Designing a three-helix minibinder against a bacterial PRD domain

The target is a PRD domain-containing protein from Bacilli, possibly one domain of a longer chain; PRD domains are best known from bacterial regulators of sugar use. Its sequence is: MNLLTEQIMNKYEELFYMTKSCVSVLEEAWFIKMNDDDIAYLTIHLGGALRNSSAQTFKPTKVIIVCDEGIGVRKFLFKQCQAYLVRVQIDAVFTSEQFHSVKDILNSDVVISTSDGIDSPLPMMVIHPVLTDDDIVKLIAFVRTHGQESQHDFSDELDHLIKNYIKEDSERYTLRSQIEKIFRQELLLDLRN

The site is mostly helical. Its center is nonpolar, with Met18, Cys22, Leu26, Trp30, Leu42, Leu46, Ala49 and Leu50, and polar groups such as Ser21, Asp38, Tyr41 and His45 lie among them. A short loop, Ile32 to Met34, completes the surface.

The binder is a 63-residue minibinder of three helices, which starts as: SRAREILRSFLRELRDGNSTPEERELYDSVGRLARSGDPDDRERILERAGRLLARAIARERRR

Predicted starting complex, target first:
Amino acid sequence: MNLLTEQIMNKYEELFYMTKSCVSVLEEAWFIKMNDDDIAYLTIHLGGALRNSSAQTFKPTKVIIVCDEGIGVRKFLFKQCQAYLVRVQIDAVFTSEQFHSVKDILNSDVVISTSDGIDSPLPMMVIHPVLTDDDIVKLIAFVRTHGQESQHDFSDELDHLIKNYIKEDSERYTLRSQIEKIFRQELLLDLRN
Amino acid sequence: SRAREILRSFLRELRDGNSTPEERELYDSVGRLARSGDPDDRERILERAGRLLARAIARERRR
């Protein structure tokens, strides 16, 4: 029995013994016998999965930007994304060639590209080199959809407003005004945290 | 006891095919490693079993 097993048995005693009483289902199916060290390992995964929804509410979404328009445009696009996107971490701004050379080893969540010709192993959204109001709305929704934070509070409200605006085409306010309201609400939530 | 019954039922459903293709692949991989009987594979068995449970629990919570 290792030290980790003793810590799990002491700290998560009820979960450990619940797991131990139930593993026979898997032991019979796989024809193996699990000892207390094995059960402690599985208990960690059960405990981790049960806790992760709350912890992941505050993790930033890791973003890669791909832009071939030149260093000035890349810097400007980087600053726009930082200004409009909340709870994101921009891991890098690449050219297409740079991205292609590293795409299989990246530990990021999503790609934002100015070109639709990019072969990405990650979810990708295509944007204009200078963000339009439409790009900003879609980008906020895109980042939230693929992020690890709670999607029900912000993503649902944003999606509702976009659908109402586009569907009705009768709204008497600009898309910019709606984006500003949603963006301000998100900033207030961040400051309270 | 109620929590124990829920966990046992969840594991039975996973055994019986209530799983995504990715989960099924992990499940079958553990079975293959276990049948080989190689003691050097024990850590791989546990790593894959752990990933299977984590993915299956995450899927269940999204419902």
């Amino acid at each position: 029995m290792n030290l980790l097993t003793e810590q799990i048995m002491n700290k998560y005693e009820e979960l450990f013994y619940m797991t131990k009483s139930c593993v026979s289902v898997l032991e019979e199916a796989w024809f193996i016998k699990m000892n207390d060290d094995d059960i402690a390992y599985l208990t960690i995964h059960l405990g981790g999965a049960l806790r992760n929804s709350s912890a992941q509410t505050f993790k930033p979404t890791k973003v890669i930007i791909v832009c071939d328009e030149g260093i000035g445009v890349r810097k400007f696009l980087f600053k726009q994304c930082q200004a409009y996107l909340v709870r994101v971490q921009i891991d890098a701004v690449f050219t297409s060639e740079q991205f292609h050379s590293v795409k299989d080893i990246l530990n990021s969540d999503v790609v934002i590209s100015t070109s639709d010709g990019i072969d990405s192993p990650l979810p990708m959204m295509v944007i204009h080199p200078v963000l339009t109001d439409d790009d900003i709305v879609k980008l906020i929704a895109f980042v939230r959809t693929h992020g690890q934070e709670s999607q029900h509070d912000f993503s649902d409200e944003l999606d509702h407003l976009i659908k109402n605006y586009i569907k009705e085409d009768s709204e008497r306010y600009t898309l910019r005004s709606q984006i500003e309201k949603i963006f301000r609400q998100e900033l207030l939530l961040d400051l309270r945290n | 006891s109620r929590a124990r019954e829920i966990l046992r039922s969840f594991l039975r459903e996973l055994r019986d095919g209530n799983s995504t293709p990715e989960e099924r692949e992990l499940y079958d991989s553990v079975g293959r490693l276990a049948r080989s009987g190689d003691p050097d594979d024990r850590e791989r068995i546990l790593e894959r079993a752990g990933r299977l449970l984590a993915r299956a629990i995450a899927r269940e919570r999204r419902r």

In the starting model, helix 1 lies along the target's Met18, Ser21, Cys22 and Val25, using Ala3, Leu7, Leu11 and several arginines. Helix 2 sets Tyr27, Val30 and Ala34 against the target's Trp30. On helix 3, Arg42 forms a salt bridge with the target's Asp38 and a hydrogen bond to the backbone of its Lys33, while Leu46, Ala49, Leu52 and Ile57 cover nonpolar surface. Every complex described here is a computer model, and each statement about binding is a prediction drawn from such models, not a laboratory result.

1. The first variant places isoleucine at Val30, in helix 2, and is predicted to improve binding by a large margin, so it becomes the best design so far. Valine rests on the target's Trp30, and isoleucine does the same with a slightly larger nonpolar side chain, which may cover the indole better. The binder also shifts: Ser1 now hydrogen-bonds to the target's Ser21, and Arg4 takes over from Arg8 the hydrogen bond to that serine's backbone. The gain may therefore owe something to the new placement as well as to the substitution itself.

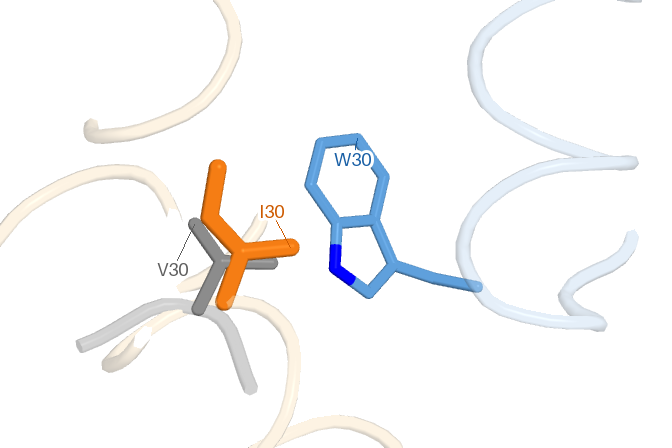
Isoleucine (orange) in place of Val30 (gray) in the binder, beside the target's Trp30 (blue). Throughout, dashed lines are the polar contacts of just the one model drawn; the description keeps to bonds found in a majority of the models.

2. The next variant combines phenylalanine in place of Arg55 with isoleucine in place of Ala58, both on helix 3, and it is predicted to boost binding clearly. It is carried forward. Neither original residue has a steady contact with the target. Phe55 has none either, whereas Ile58 reaches the target's Leu50, a match of nonpolar side chains that plausibly helps. Nearby, Ile57 gains the target's Leu46 and Ala49 gains its Leu42, although Leu52 lets go of Trp30. The two substitutions are not tested apart, so the credit stays shared.

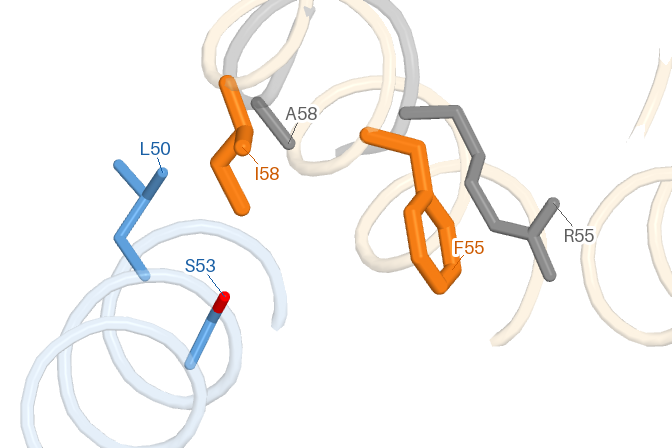
Phenylalanine in place of Arg55 and isoleucine in place of Ala58, with the target's Leu50 and Ser53.

3. Tyrosine in place of Ala49, midway along helix 3, is predicted to impair binding, and the best design so far stays as it was. Alanine touches only the target's Leu42. Tyrosine spreads over Leu26, Trp30, Met34 and Leu42 of the target, and neighboring binder residues pick up contacts too. The contacts alone would suggest a gain, so they do not explain the result; a cost of fitting so large a ring into a space held by alanine is one possibility.

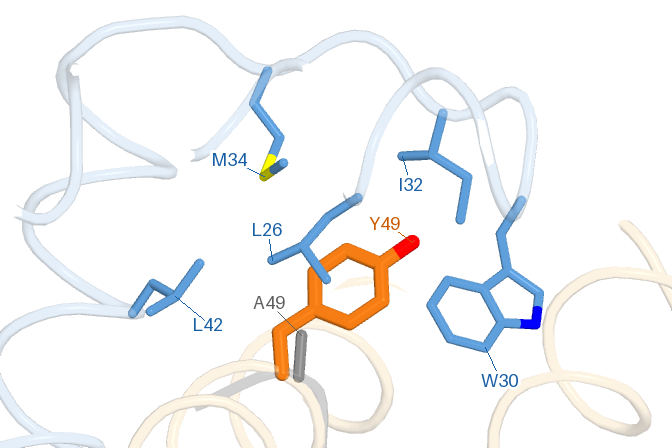
Tyrosine in place of Ala49, among the target's Leu26, Trp30, Ile32, Met34 and Leu42.

4. With isoleucine in place of Ala54, further along helix 3, binding is predicted to diminish greatly, and the substitution is dropped. Alanine sits snugly against the target's Ala49 and Leu50. Isoleucine loses both and only grazes His45 and Leu46, while the whole binder moves. Ala49, Leu53 and Ile57 of the binder each give up a contact with the target. The likely reason is size: the added bulk seems not to fit where the two surfaces run close.

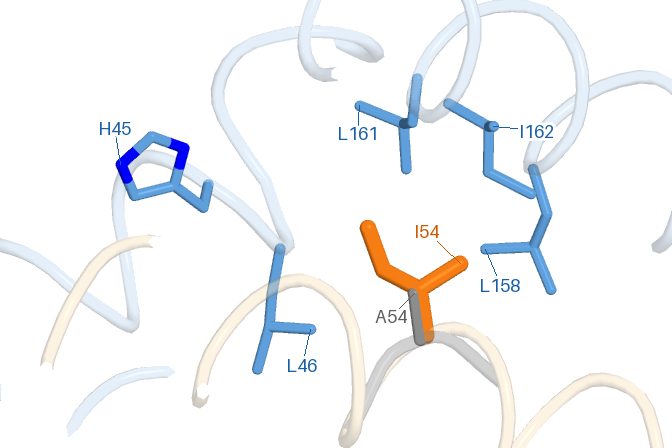
Isoleucine in place of Ala54, with the target's His45, Leu46, Leu158, Leu161 and Ile162.

5. This variant carries valine at both Ala49 and Ala54, and its binding is predicted to be far weaker, leaving the best design so far in place. Val49 keeps the target's Leu42 and adds Leu26; Val54 keeps the target's Ala49 but loses Leu50. The pose shifts again, and Leu7 and Leu53 both come away from the target's Cys22. Extra volume at these close-packed positions may be what pushes the binder aside, though the pair cannot show which valine matters more.

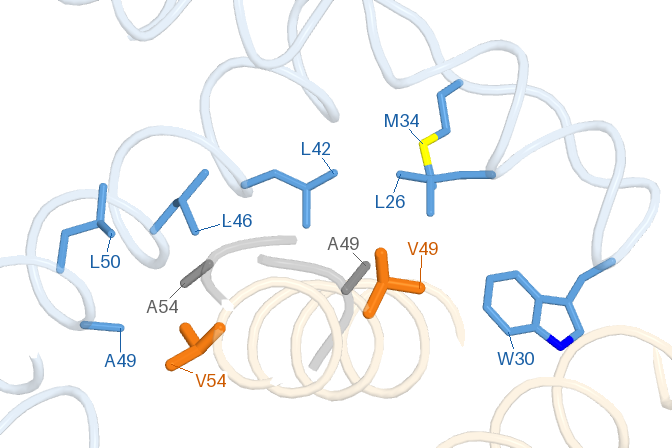
Valine in place of Ala49 and of Ala54, near the target's Leu26, Trp30, Met34, Leu42, Leu46, Ala49 and Leu50.

6. Methionine in place of Glu47 and alanine in place of Gly50, again on helix 3, are together predicted to impair binding, and neither is kept. Met47 stays against the target's His45, just as glutamate does. Ala50 turns glycine's slight contact into a firmer one with His45 and Leu46. Elsewhere, though, Leu7 loses the target's Cys22 and Ala49 loses its Leu42. The small bulk added at Gly50 may disturb those neighbors, but the two substitutions are not separated.

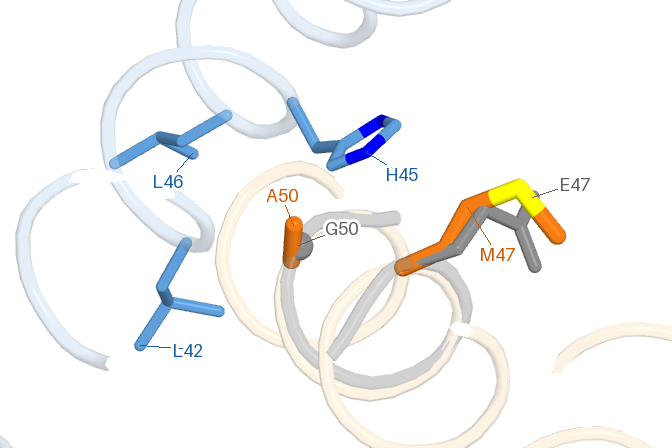
Methionine in place of Glu47 and alanine in place of Gly50, with the target's Leu42, His45 and Leu46.

7. Tyrosine in place of Leu53, on helix 3, is predicted to diminish binding severely, so leucine remains. Leucine nestles against the target's Cys22 and Leu46. Tyrosine holds both, adds Leu42 and Thr19, and even hydrogen-bonds to Thr19. In exchange, Glu43, Glu47 and Ala49 lose their contacts with Tyr41, His45 and Leu42 of the target. The larger, more polar side chain probably suits this mainly nonpolar spot less well than leucine, whatever it gains locally.

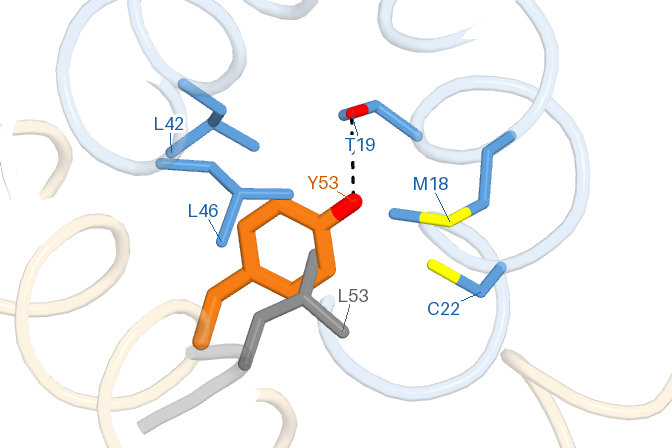
Tyrosine in place of Leu53, with the target's Met18, Thr19, Cys22, Leu42 and Leu46.

8. Here tyrosine replaces Ser1, in the loop before helix 1, and arginine replaces Gly31, on helix 2; binding is predicted to be much poorer, and the best design so far is unchanged. Ser1 has a slight contact with the target's Ser21, and Gly31 a slight one with its Trp30. The model of this variant is too uncertain to read new contacts from. Arginine's size and charge beside Trp30 could be a burden, but nothing here separates it from the tyrosine.

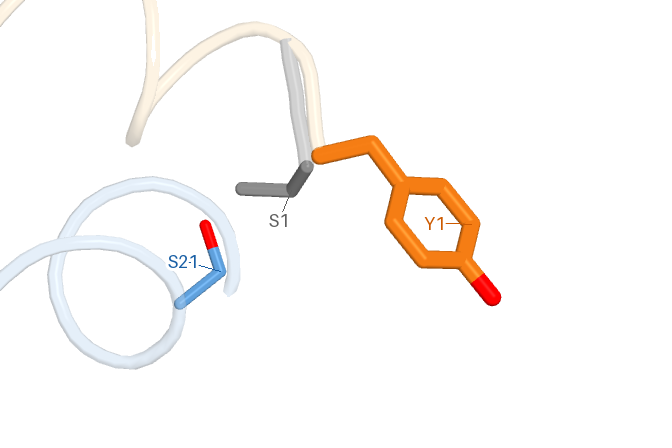
Tyrosine in place of Ser1, close to the target's Ser21.

9. Tryptophan in place of Ile30, on helix 2, is predicted to impair binding strongly, and isoleucine is retained. Isoleucine lies on the target's Trp30; tryptophan does so too and also reaches Leu26. Yet the pose shifts, and Ile57 loses the target's Leu46. An aromatic pair looks attractive on paper, but the much larger ring may demand more room than this part of the interface offers.

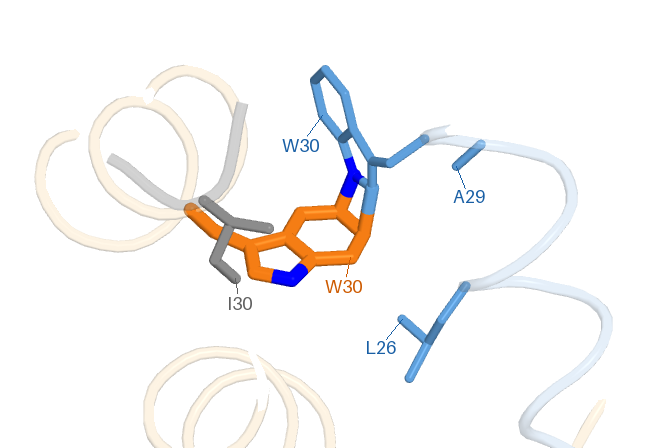
Tryptophan in place of Ile30, with the target's Leu26, Ala29 and Trp30.

10. Glutamate in place of Arg51, on helix 3, is predicted to leave binding about where it was, so the best design so far stands. Arginine rests on the target's Ala49, and glutamate scarcely reaches it. Leu52 gains Trp30 while Ile57 loses Leu46, both on the target. Since reversing the charge matters so little, this position probably makes no important charged contact.

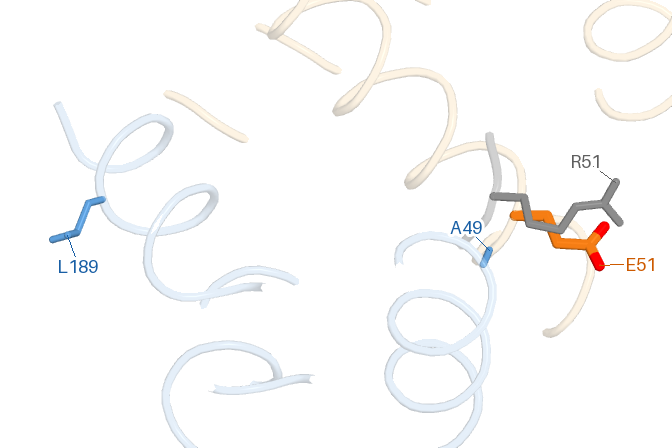
Glutamate in place of Arg51, near the target's Ala49 and Leu189.

11. Lysine in place of Ala34, on helix 2, together with leucine in place of Arg61, near the end of helix 3, gives no clear predicted change, and neither is adopted. Ala34 has only slight contact with the target's Trp30 and Ile32; Lys34 settles on Ile32. Position 61 has no steady contact before or after. Ile57 again loses the target's Leu46. Lysine's longer chain can lie along a nonpolar neighbor, but that seems to bring no net benefit in this pair.

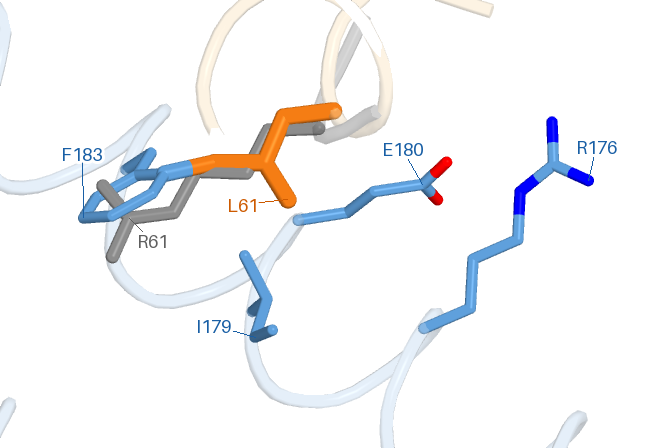
Leucine in place of Arg61, with the target's Arg176, Ile179, Glu180 and Phe183.

12. Arginine in place of Glu47, on helix 3, is also predicted to bind about as well as the best design so far, which is kept. Both side chains pack against the target's His45, and no other contact changes. With the charge reversed and the outcome level, the contact probably depends little on charge.

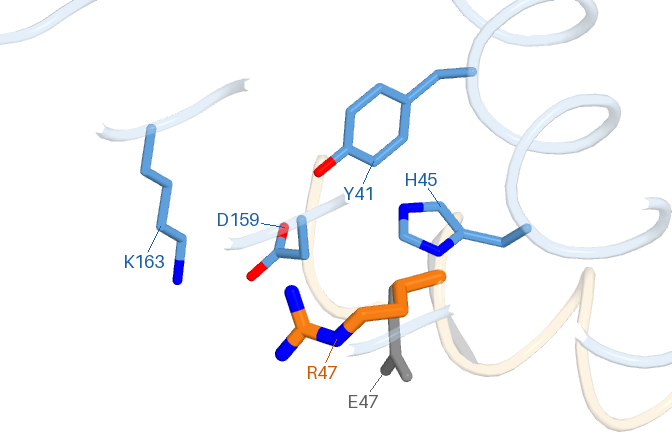
Arginine in place of Glu47, with the target's Tyr41, His45, Asp159 and Lys163.

13. Tyrosine in place of Gly31 and lysine in place of Leu53 are jointly predicted to diminish binding drastically, and both are set aside. Gly31 lies lightly by the target's Trp30, while Leu53 fills a nonpolar spot against Cys22 and Leu46. The modeled pose is not reliable enough to show what replaces those contacts. A charged lysine among nonpolar side chains is a plausible cost, though the tyrosine may contribute.

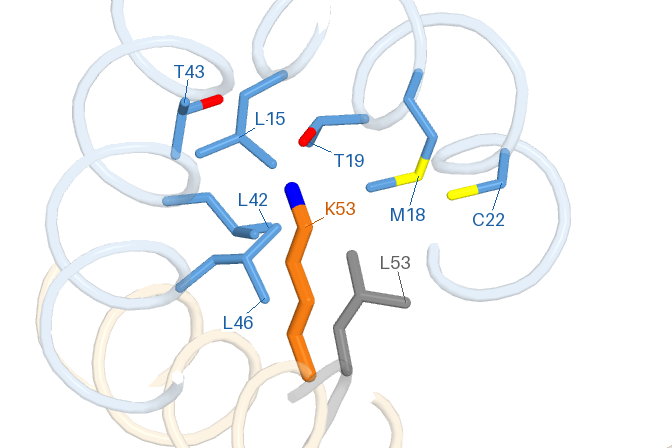
Lysine in place of Leu53, with the target's Leu15, Met18, Thr19, Cys22, Leu42, Thr43 and Leu46.

14. Asparagine in place of Leu46, on helix 3, is predicted to make little difference to binding, and leucine stays. Leucine covers the target's Met34, Asp38 and Tyr41. Asparagine gives up Met34 and Tyr41 but hydrogen-bonds to Asp38, which Arg42 now also packs against. A polar contact seems to make up for the lost nonpolar ones, in keeping with the mixed character of this edge.

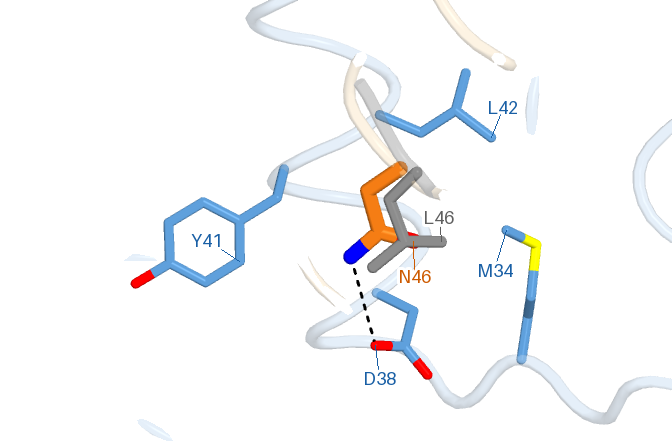
Asparagine in place of Leu46, with the target's Met34, Asp38, Tyr41 and Leu42.

15. Alanine in place of Glu43 and aspartate in place of Glu60, both on helix 3, are predicted to improve binding clearly, and the variant becomes the best design so far. Ala43 still packs against the target's Tyr41, as glutamate does, while position 60 has no steady contact in either form. Removing a negative charge close to the target's own Asp38 may help, but the two substitutions come together and the contacts hardly change.

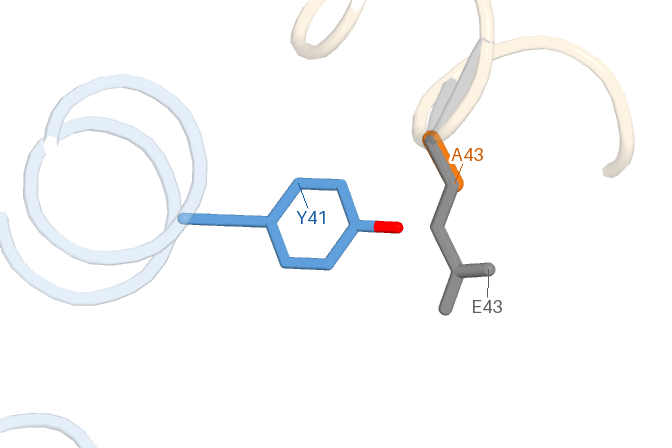
Alanine in place of Glu43, beside the target's Tyr41.

This variant is the overall best, predicted to bind far better than the starting design. It carries isoleucine at 30 and 58, phenylalanine at 55, alanine at 43 and aspartate at 60: SRAREILRSFLRELRDGNSTPEERELYDSIGRLARSGDPDDRARILERAGRLLAFAIIRDRRR

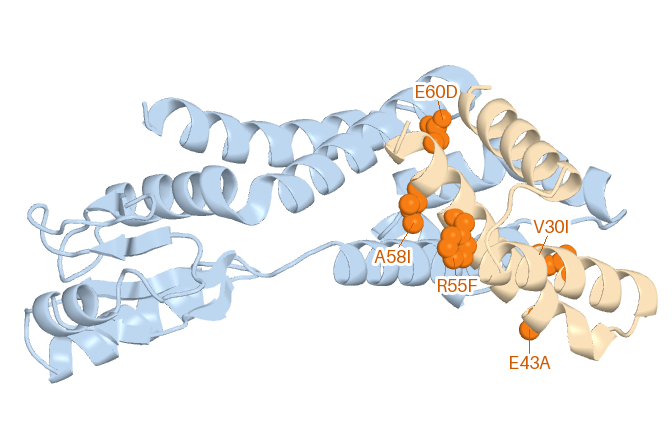
The whole final complex, with the target in pale blue, the binder in pale orange, and the side chains that differ from the start as orange spheres.

What this target wants, as far as the predictions go, is a closely fitted nonpolar face with a few polar contacts at its rim. On helix 1, Ala3 and Leu7 meet the target's Met18 and Cys22, and Arg4 hydrogen-bonds to the backbone of Ser21; only the starting residues are modeled at these positions. On helix 2, the target's Trp30 favors a mid-sized aliphatic side chain at position 30, where isoleucine does better than valine and far better than tryptophan. Changes at Gly31 appear only in poor pairs, so caution there is sensible but unproven.

Helix 3 carries much of the rest. Arg42 pairs with the target's Asp38 and is worth keeping, though it is never varied. Position 46 tolerates leucine or asparagine, and position 47 accepts either charge. Position 53 favors leucine over tyrosine, and probably over lysine. Position 54 needs alanine's small size, and position 49 also favors alanine over tyrosine. Near the end of the helix, isoleucine at 57 and 58 covers the target's Leu50, although the benefit at 58 is seen only alongside phenylalanine at 55. The main thing to avoid is bulk where the helices pack closely: several larger side chains gain contacts of their own and are still predicted to weaken binding.